User: What chemical problem does this site on a STAS domain-containing protein from Terrabacteria group bacterium ANGP1 pose?

Target: MMDPLAAVRVILKGDVVVASLEGEVDLSNARDIREDILGSIPNTATGLILDLTNTSYLDSQGIQVLLDVTELLGVRHQRIRLIVPKDALIRQVLSLTSLLSALALDQTMEDALANFQAADL

Starting binder: MRRRLRLSPAEALLISVVFLMQRADPEEYFEEVVEQQAEAVEGRLSPEALEEVKEAAIEYFREYAPEEAEEKARLIEEFFRALLRELARREQ

Co-folded model of the target and the binder:
Amino acid sequence: MMDPLAAVRVILKGDVVVASLEGEVDLSNARDIREDILGSIPNTATGLILDLTNTSYLDSQGIQVLLDVTELLGVRHQRIRLIVPKDALIRQVLSLTSLLSALALDQTMEDALANFQAADL
Amino acid sequence: MRRRLRLSPAEALLISVVFLMQRADPEEYFEEVVEQQAEAVEGRLSPEALEEVKEAAIEYFREYAPEEAEEKARLIEEFFRALLRELARREQ
Repeated sequence: MMDPLAAVRVILKGDVVVASLEGEVDLSNARDIREDILGSIPNTATGLILDLTNTSYLDSQGIQVLLDVTELLGVRHQRIRLIVPKDALIRQVLSLTSLLSALALDQTMEDALANFQAADL
Repeated sequence: MRRRLRLSPAEALLISVVFLMQRADPEEYFEEVVEQQAEAVEGRLSPEALEEVKEAAIEYFREYAPEEAEEKARLIEEFFRALLRELARREQ
């Protein structure tokens, strides 16, 4: 049996879903990954922390998944933060777009949790 | 006008090229990625816009990975030559 190109692992931290995206996202799996992430988030959750620490490859389709999830959660009034390590390629690549400011990025899980709780009012 | 969270064709191409060049053996993937990108940009980007994206990708590596920049520039030039050949083929 072939290993999947990417996997989404989910845990709950209180009312926040923590999803870890592992592996590679491209055209072949982007739609399925999007649906896996969204399907992991009950309507009662405060929001999502999406951990990209072990995401080894994205292309434009992968970036578009991040944007789609962000937009949909915004419509559902659910918060989202992305964990992107300090030197990760995705942070630098996002700076090449007009859309970097649409994403809430943190470097570590500790920062993401703190900033998620600080998102208020 | 309502804001949309959608990559432009030029942004999408730039991102995909940058990520491609970060793979261990980028040339192994050129044929596949050239075909995907030709399909995505056909009729949506002028030759001038394609040149601008190529230069932006080269500049990305000069800024963020200077030790690799000359090698990446060469690979990026090769990728865009293949992309232009594929776009020309599709016009037939």

Reply: Its helices and loops mix exposed hydrophobic side chains with acidic and polar ones. The 92-residue minibinder has to cover the former without stranding the latter away from water or hydrogen-bond partners. All structures and binding outcomes here are computed predictions, not measurements. Each candidate is compared with the reference, the best design so far, and replacements are always in the binder.

User: What about Arg23Glu with Tyr60His? Arg23 forms a salt bridge with target Glu24 and lies against Tyr57; Tyr60 hydrogen-bonds to target Gln92 and covers Leu96.

Reply: The pair is predicted to be tolerated, though the reference stays. Both new residues only graze the target, suggesting that neither the salt bridge nor the hydrogen bond is essential.

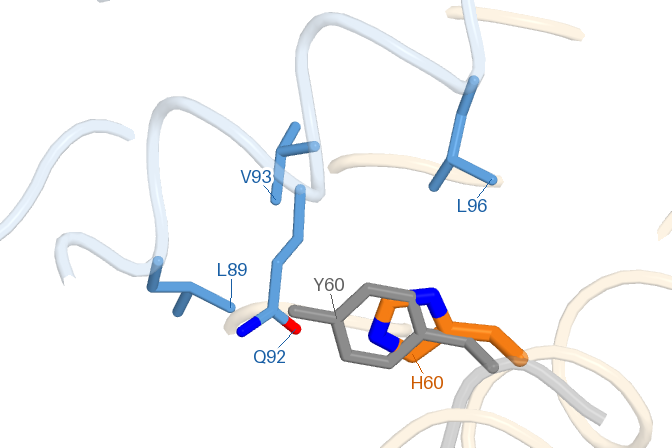
Tyr60His near target Gln92 and Leu96, with the old side chain gray, the new one orange and target residues blue. In every panel, a dashed line is a polar contact in that particular model; the description keeps to bonds found in a majority of the models.

User: And Leu7Asn with Gln22Leu? Leu7, in a loop, nestles against target Ser60, Ile63, Leu67 and Thr97, its backbone bonded to Gln64. Gln22 touches target Leu89.

Reply: This scores far below the reference, and no reliable binding arrangement emerges. A polar amide on that hydrophobic patch is a plausible cause, but the replacements are not separated.

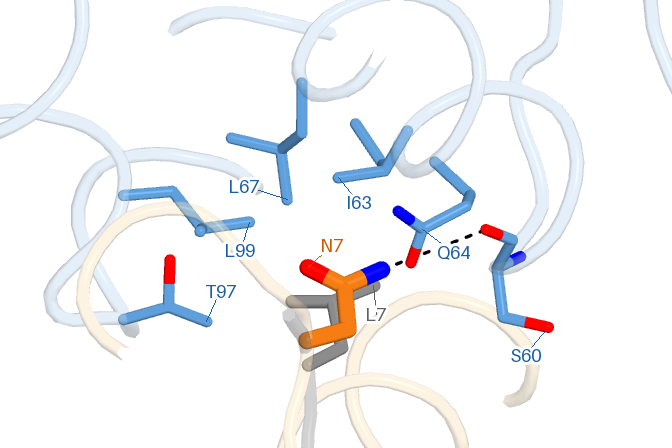
Leu7Asn near target Ser60, Ile63, Leu67 and Thr97.

User: How do Leu5Trp and Glu91Ala fare? Leu5 rests on target Thr70, Glu71 and Ala102, with a backbone hydrogen bond to Gln64. Glu91 has no lasting contact.

Reply: They are predicted to be harmless, without gain. Trp5 keeps those contacts and Ala91 stays off the target, so position 5 apparently has room for a large ring.

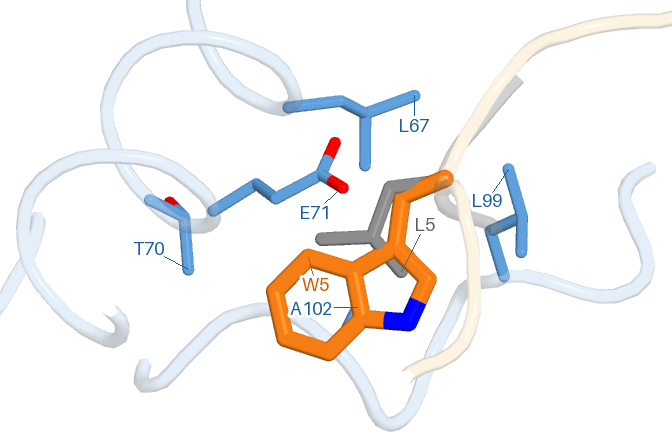
Leu5Trp near target Thr70, Glu71 and Ala102.

User: Arg6Ser with Glu11Asp? Arg6 brushes target Gln64 and Leu99, while Glu11 touches target Thr97 and hydrogen-bonds to Ser98.

Reply: The combination is predicted to be harmful. Ser6 remains marginal, and Asp11 still touches target Thr97 but loses the bonds to Ser98. The shorter acid may not reach, though Ser6 could contribute.

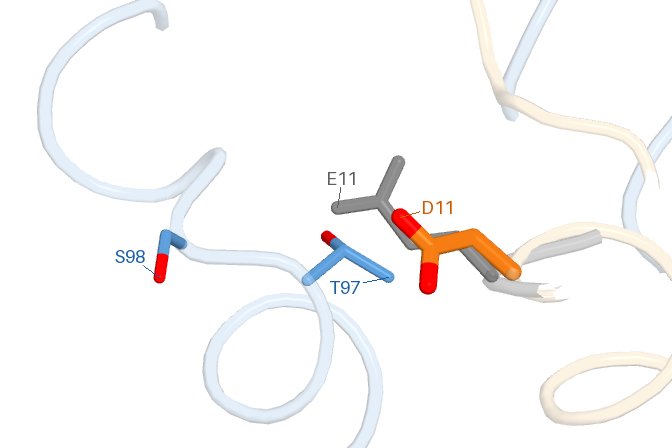
Glu11Asp beside target Thr97 and Ser98.

User: Ser16Asp with Phe80Met? Ser16, on the first helix, hydrogen-bonds to the backbone and side chain of target Ser60. Phe80 makes no steady contact.

Reply: This candidate scores far above the reference and takes its place. Asp16 keeps those bonds and fits closer against target Ser60, despite the nearby negative Asp59 and the loss of binder Arg23's salt bridge. A carboxylate may accept the bonds better, but Met80, away from the target, could act through the fold.

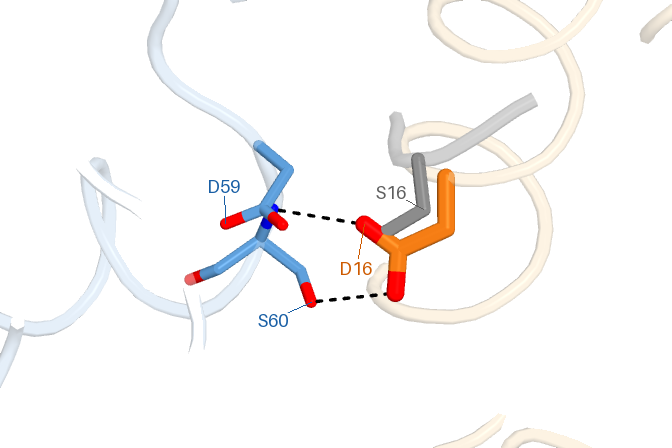
Ser16Asp beside target Asp59 and Ser60.

User: What does Leu20Phe do, where the leucine has no steady target contact?

Reply: It is predicted to be tolerated and is not kept. Phe20 also stays off the target, which probably explains the indifference.

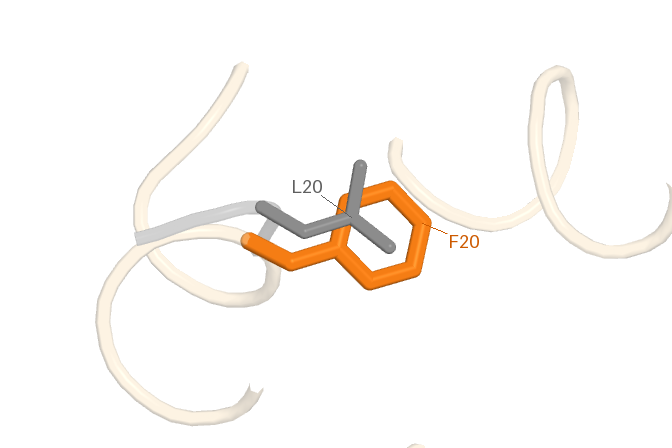
Leu20Phe, with no target residue near enough to draw.

User: Arg6Glu with Tyr64His? Arg6 skims target Gln64 and Leu99, and binder Tyr64 leans on target Gln92.

Reply: The candidate scores level with the reference. Both new residues keep the old contacts, so neither the positive charge nor the phenol seems necessary.

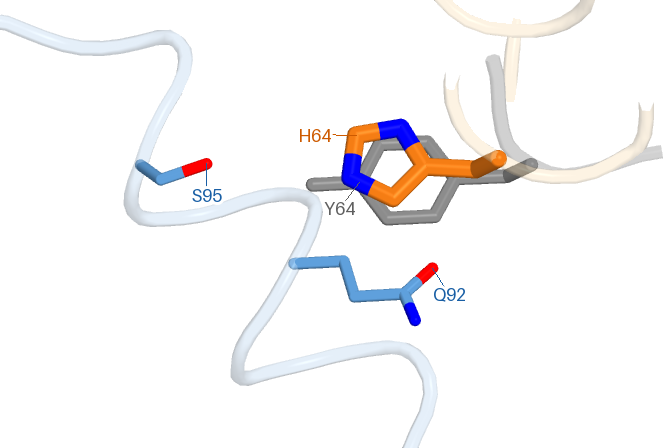
Tyr64His near target Gln92 and Ser95.

User: Leu7Asp with Ile15Leu? Leu7 occupies the patch around target Ile63 and Leu67; Ile15 spans target Asp59, Ser60, Ile63, Val93 and Thr97.

Reply: Together they are predicted to be severely damaging. Asp7 loses hold of the target, Leu15 retains only Val93 and Thr97, and binder Leu5 shifts toward the vacated patch. Burying a charge there is probably costly, though altered branching at 15 may also matter.

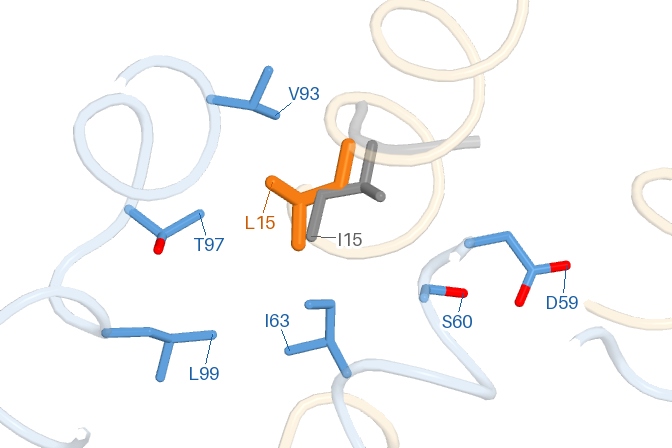
Ile15Leu near target Ser60, Ile63, Val93 and Thr97.

User: And Leu5Glu alone? Leu5 currently contacts target Leu67, Thr70, Glu71 and Ala102, and bonds to Gln64 through its backbone.

Reply: It scores below the reference. Glu5 gives up all of these and touches target Leu99 instead, while binder Leu7 slips off Leu67. An acid likely suits neither the hydrophobic surface nor neighbouring target Glu71.

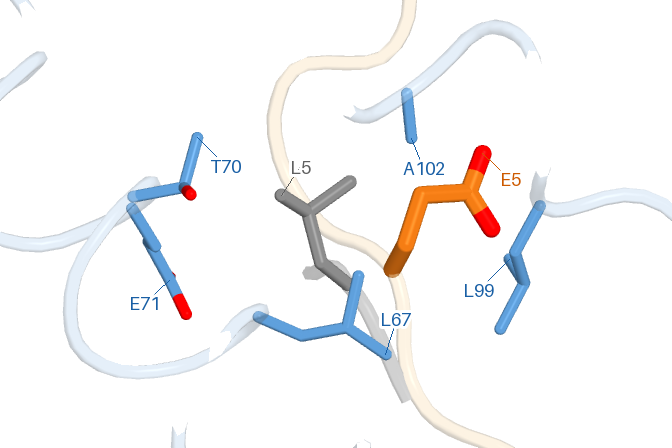
Leu5Glu near target Leu67, Glu71 and Leu99.

User: What about Leu5Trp alone, starting from those same leucine contacts?

Reply: This is predicted to be harmless, and leucine stays. Trp5 preserves every contact, suggesting that hydrophobic character matters here and extra size adds little.

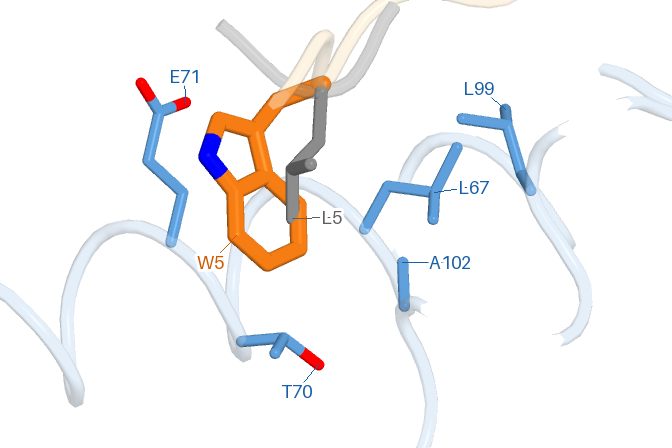
Leu5Trp near target Leu67, Thr70, Glu71 and Ala102.

User: Ala12Val with Tyr60His? Ala12 hardly reaches target Ser60; binder Tyr60 bonds to target Gln92 and covers Leu96.

Reply: The predicted effect is neutral. Val12 meets target Ser60, and His60 keeps only an unbonded contact with Gln92. Binder Ile15 and Val18 now cover target Leu96, perhaps compensating.

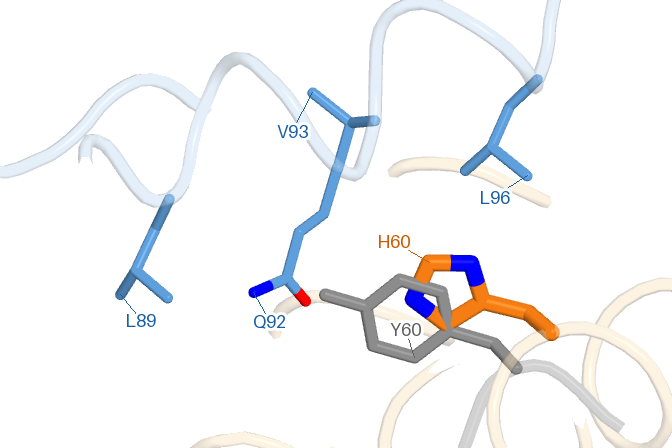
Tyr60His near target Gln92 and Leu96.

User: Leu5Ile with Leu7Phe? These leucines lie along target Ile63, Leu67, Thr70 and Glu71, both backbone-bonded to Gln64.

Reply: The candidate falls far below the reference in score. Ile5 holds only target Leu67 and Ala102, Phe7 trades Thr97 for Leu99, and both backbone bonds vanish. Hydrophobicity alone seems insufficient: the new shapes may push the loop out of position.

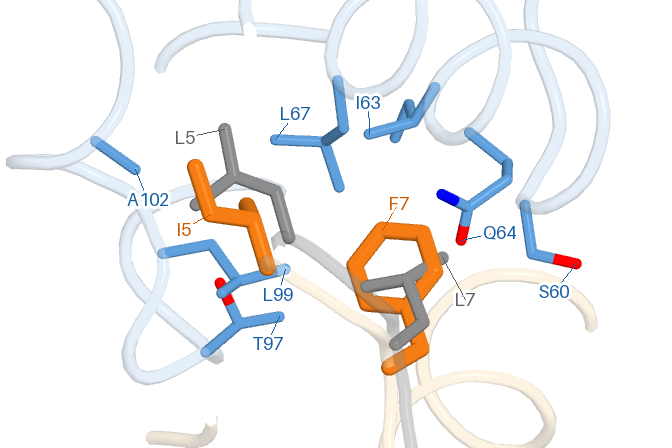
Leu7Phe and Leu5Ile near target Ile63, Gln64, Leu67 and Ala102.

User: Phe19Ala? The ring, on the first helix, contacts target Tyr57, Leu58, Asp59, Leu89 and Val93.

Reply: This is predicted to be advantageous and becomes the reference. Ala19 touches only target Tyr57 and Asp59, but binder Ile15 and Val18 gain Leu96, and binder Gln22 bonds to Gln92. Although some contacts with target Thr97 and Val93 fade, removing the ring may let the helix settle better.

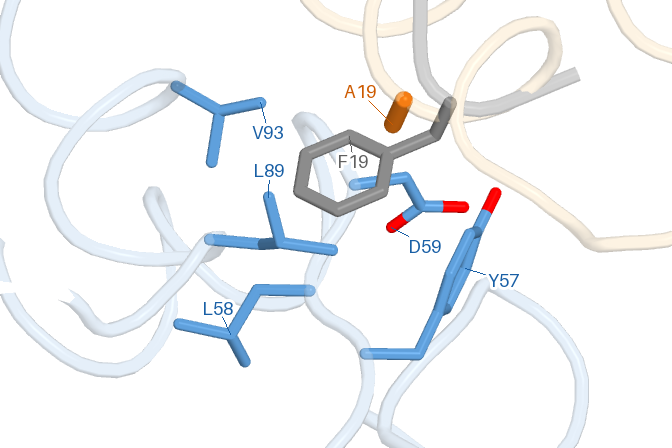
Phe19Ala near target Tyr57, Asp59, Leu89 and Val93.

User: Arg6Glu by itself, where the arginine just grazes target Gln64 and Leu99?

Reply: The charge reversal is predicted to be tolerated, leaving the reference unchanged. Glu6 is equally peripheral, so its charge probably faces water.

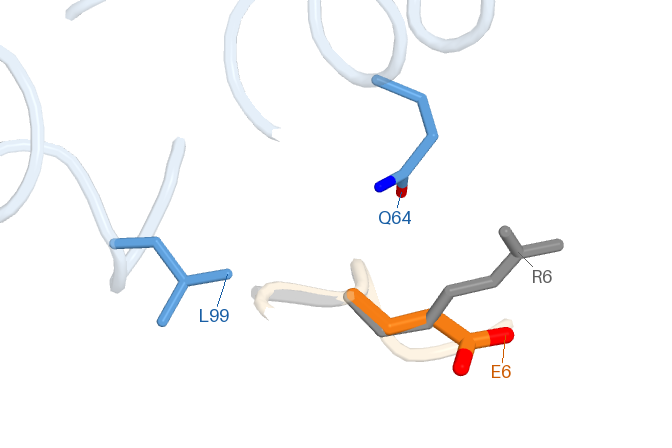
Arg6Glu near target Gln64 and Leu99.

User: Ala19Leu with Gln22Phe? Ala19 touches target Tyr57 and Asp59, and Gln22 hydrogen-bonds to target Gln92.

Reply: This scores about the same as the reference. Leu19 contacts target Asp59, Leu89 and Val93, while Phe22 exchanges the bond for contact with Leu89. Added hydrophobic coverage may merely offset the lost polar interaction.

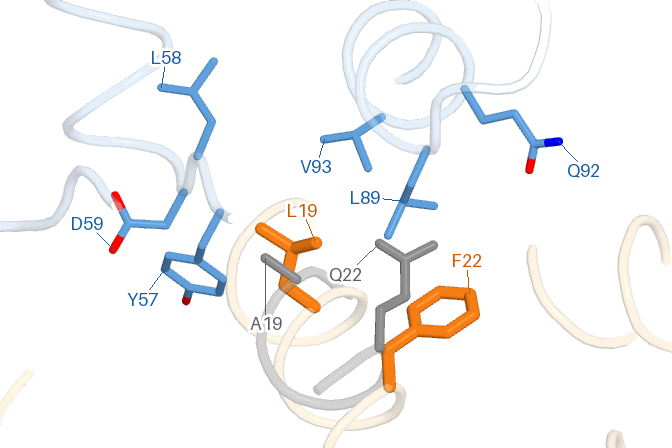
Ala19Leu and Gln22Phe near target Asp59, Leu89, Gln92 and Val93.

User: Asp16Gln with Gln22Phe? Asp16 bonds to target Ser60 close to Asp59, and Gln22 bonds to target Gln92.

Reply: These are predicted to be harmless but are not retained. Gln16 hydrogen-bonds to both target Asp59 and Ser60, and Phe22 lies on Gln92 and Val93. Position 16 apparently does not require a negative charge.

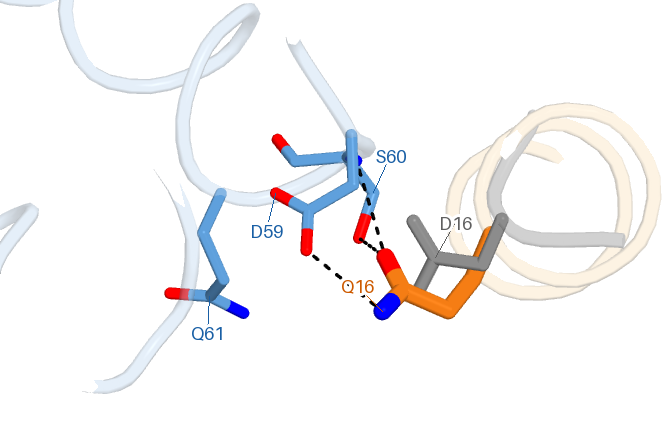
Asp16Gln near target Asp59, Ser60 and Gln61.

User: Val33Lys with Tyr60Phe? Val33 has no steady contact, while Tyr60 bonds to target Gln92 and rests on Leu96.

Reply: The pair is predicted to be helpful and becomes the reference. Lys33 barely reaches target Tyr57, and Phe60 lies on Gln92 and Leu96 without the bond. Binder Ile15 regains target Val93, and binder Glu11 bonds to Thr97. Seating may improve, but neither replacement can be credited alone.

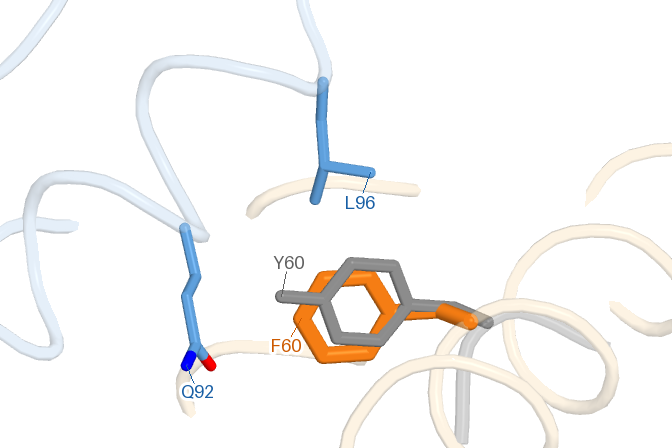
Tyr60Phe against target Gln92 and Leu96.

User: Which design is best overall?

Reply: The one carrying Ser16Asp, Phe19Ala, Val33Lys, Tyr60Phe and Phe80Met. It scores far above the start, with a confidently predicted interface.

Final binder: MRRRLRLSPAEALLIDVVALMQRADPEEYFEEKVEQQAEAVEGRLSPEALEEVKEAAIEFFREYAPEEAEEKARLIEEFMRALLRELARREQ

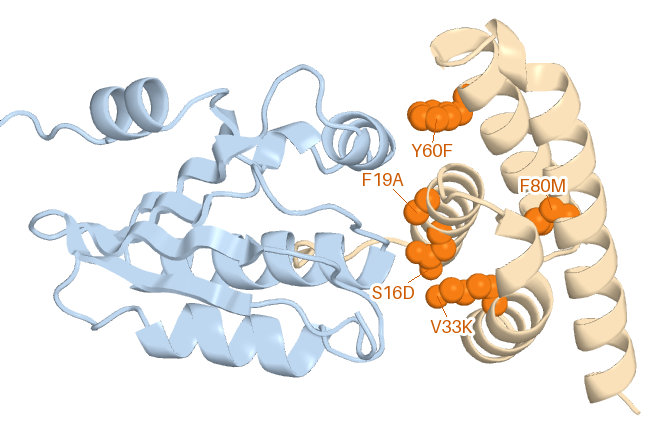
The final complex, with the target pale blue, the binder pale orange and side chains differing from the start as orange spheres.

User: What does this target want from a binder?

Reply: The predictions favor a loop whose backbone bonds to target Gln64, with leucine or tryptophan at binder position 5 and leucine at 7 covering the patch around target Ile63 and Leu67. On the first helix they favor Glu11 reaching target Ser98, Ile15 spanning target Ile63 and Val93, aspartate or glutamine at 16 bonding to target Ser60, and alanine, or possibly leucine, at 19. Binder Phe60 suits target Gln92 and Leu96 without a hydroxyl, while binder positions 6 and 20 appear permissive.

They disfavor glutamate at 5 and phenylalanine at 19. Polar or aromatic residues at 7 and a shorter acid at 11 also look best avoided, though these appear only alongside other replacements.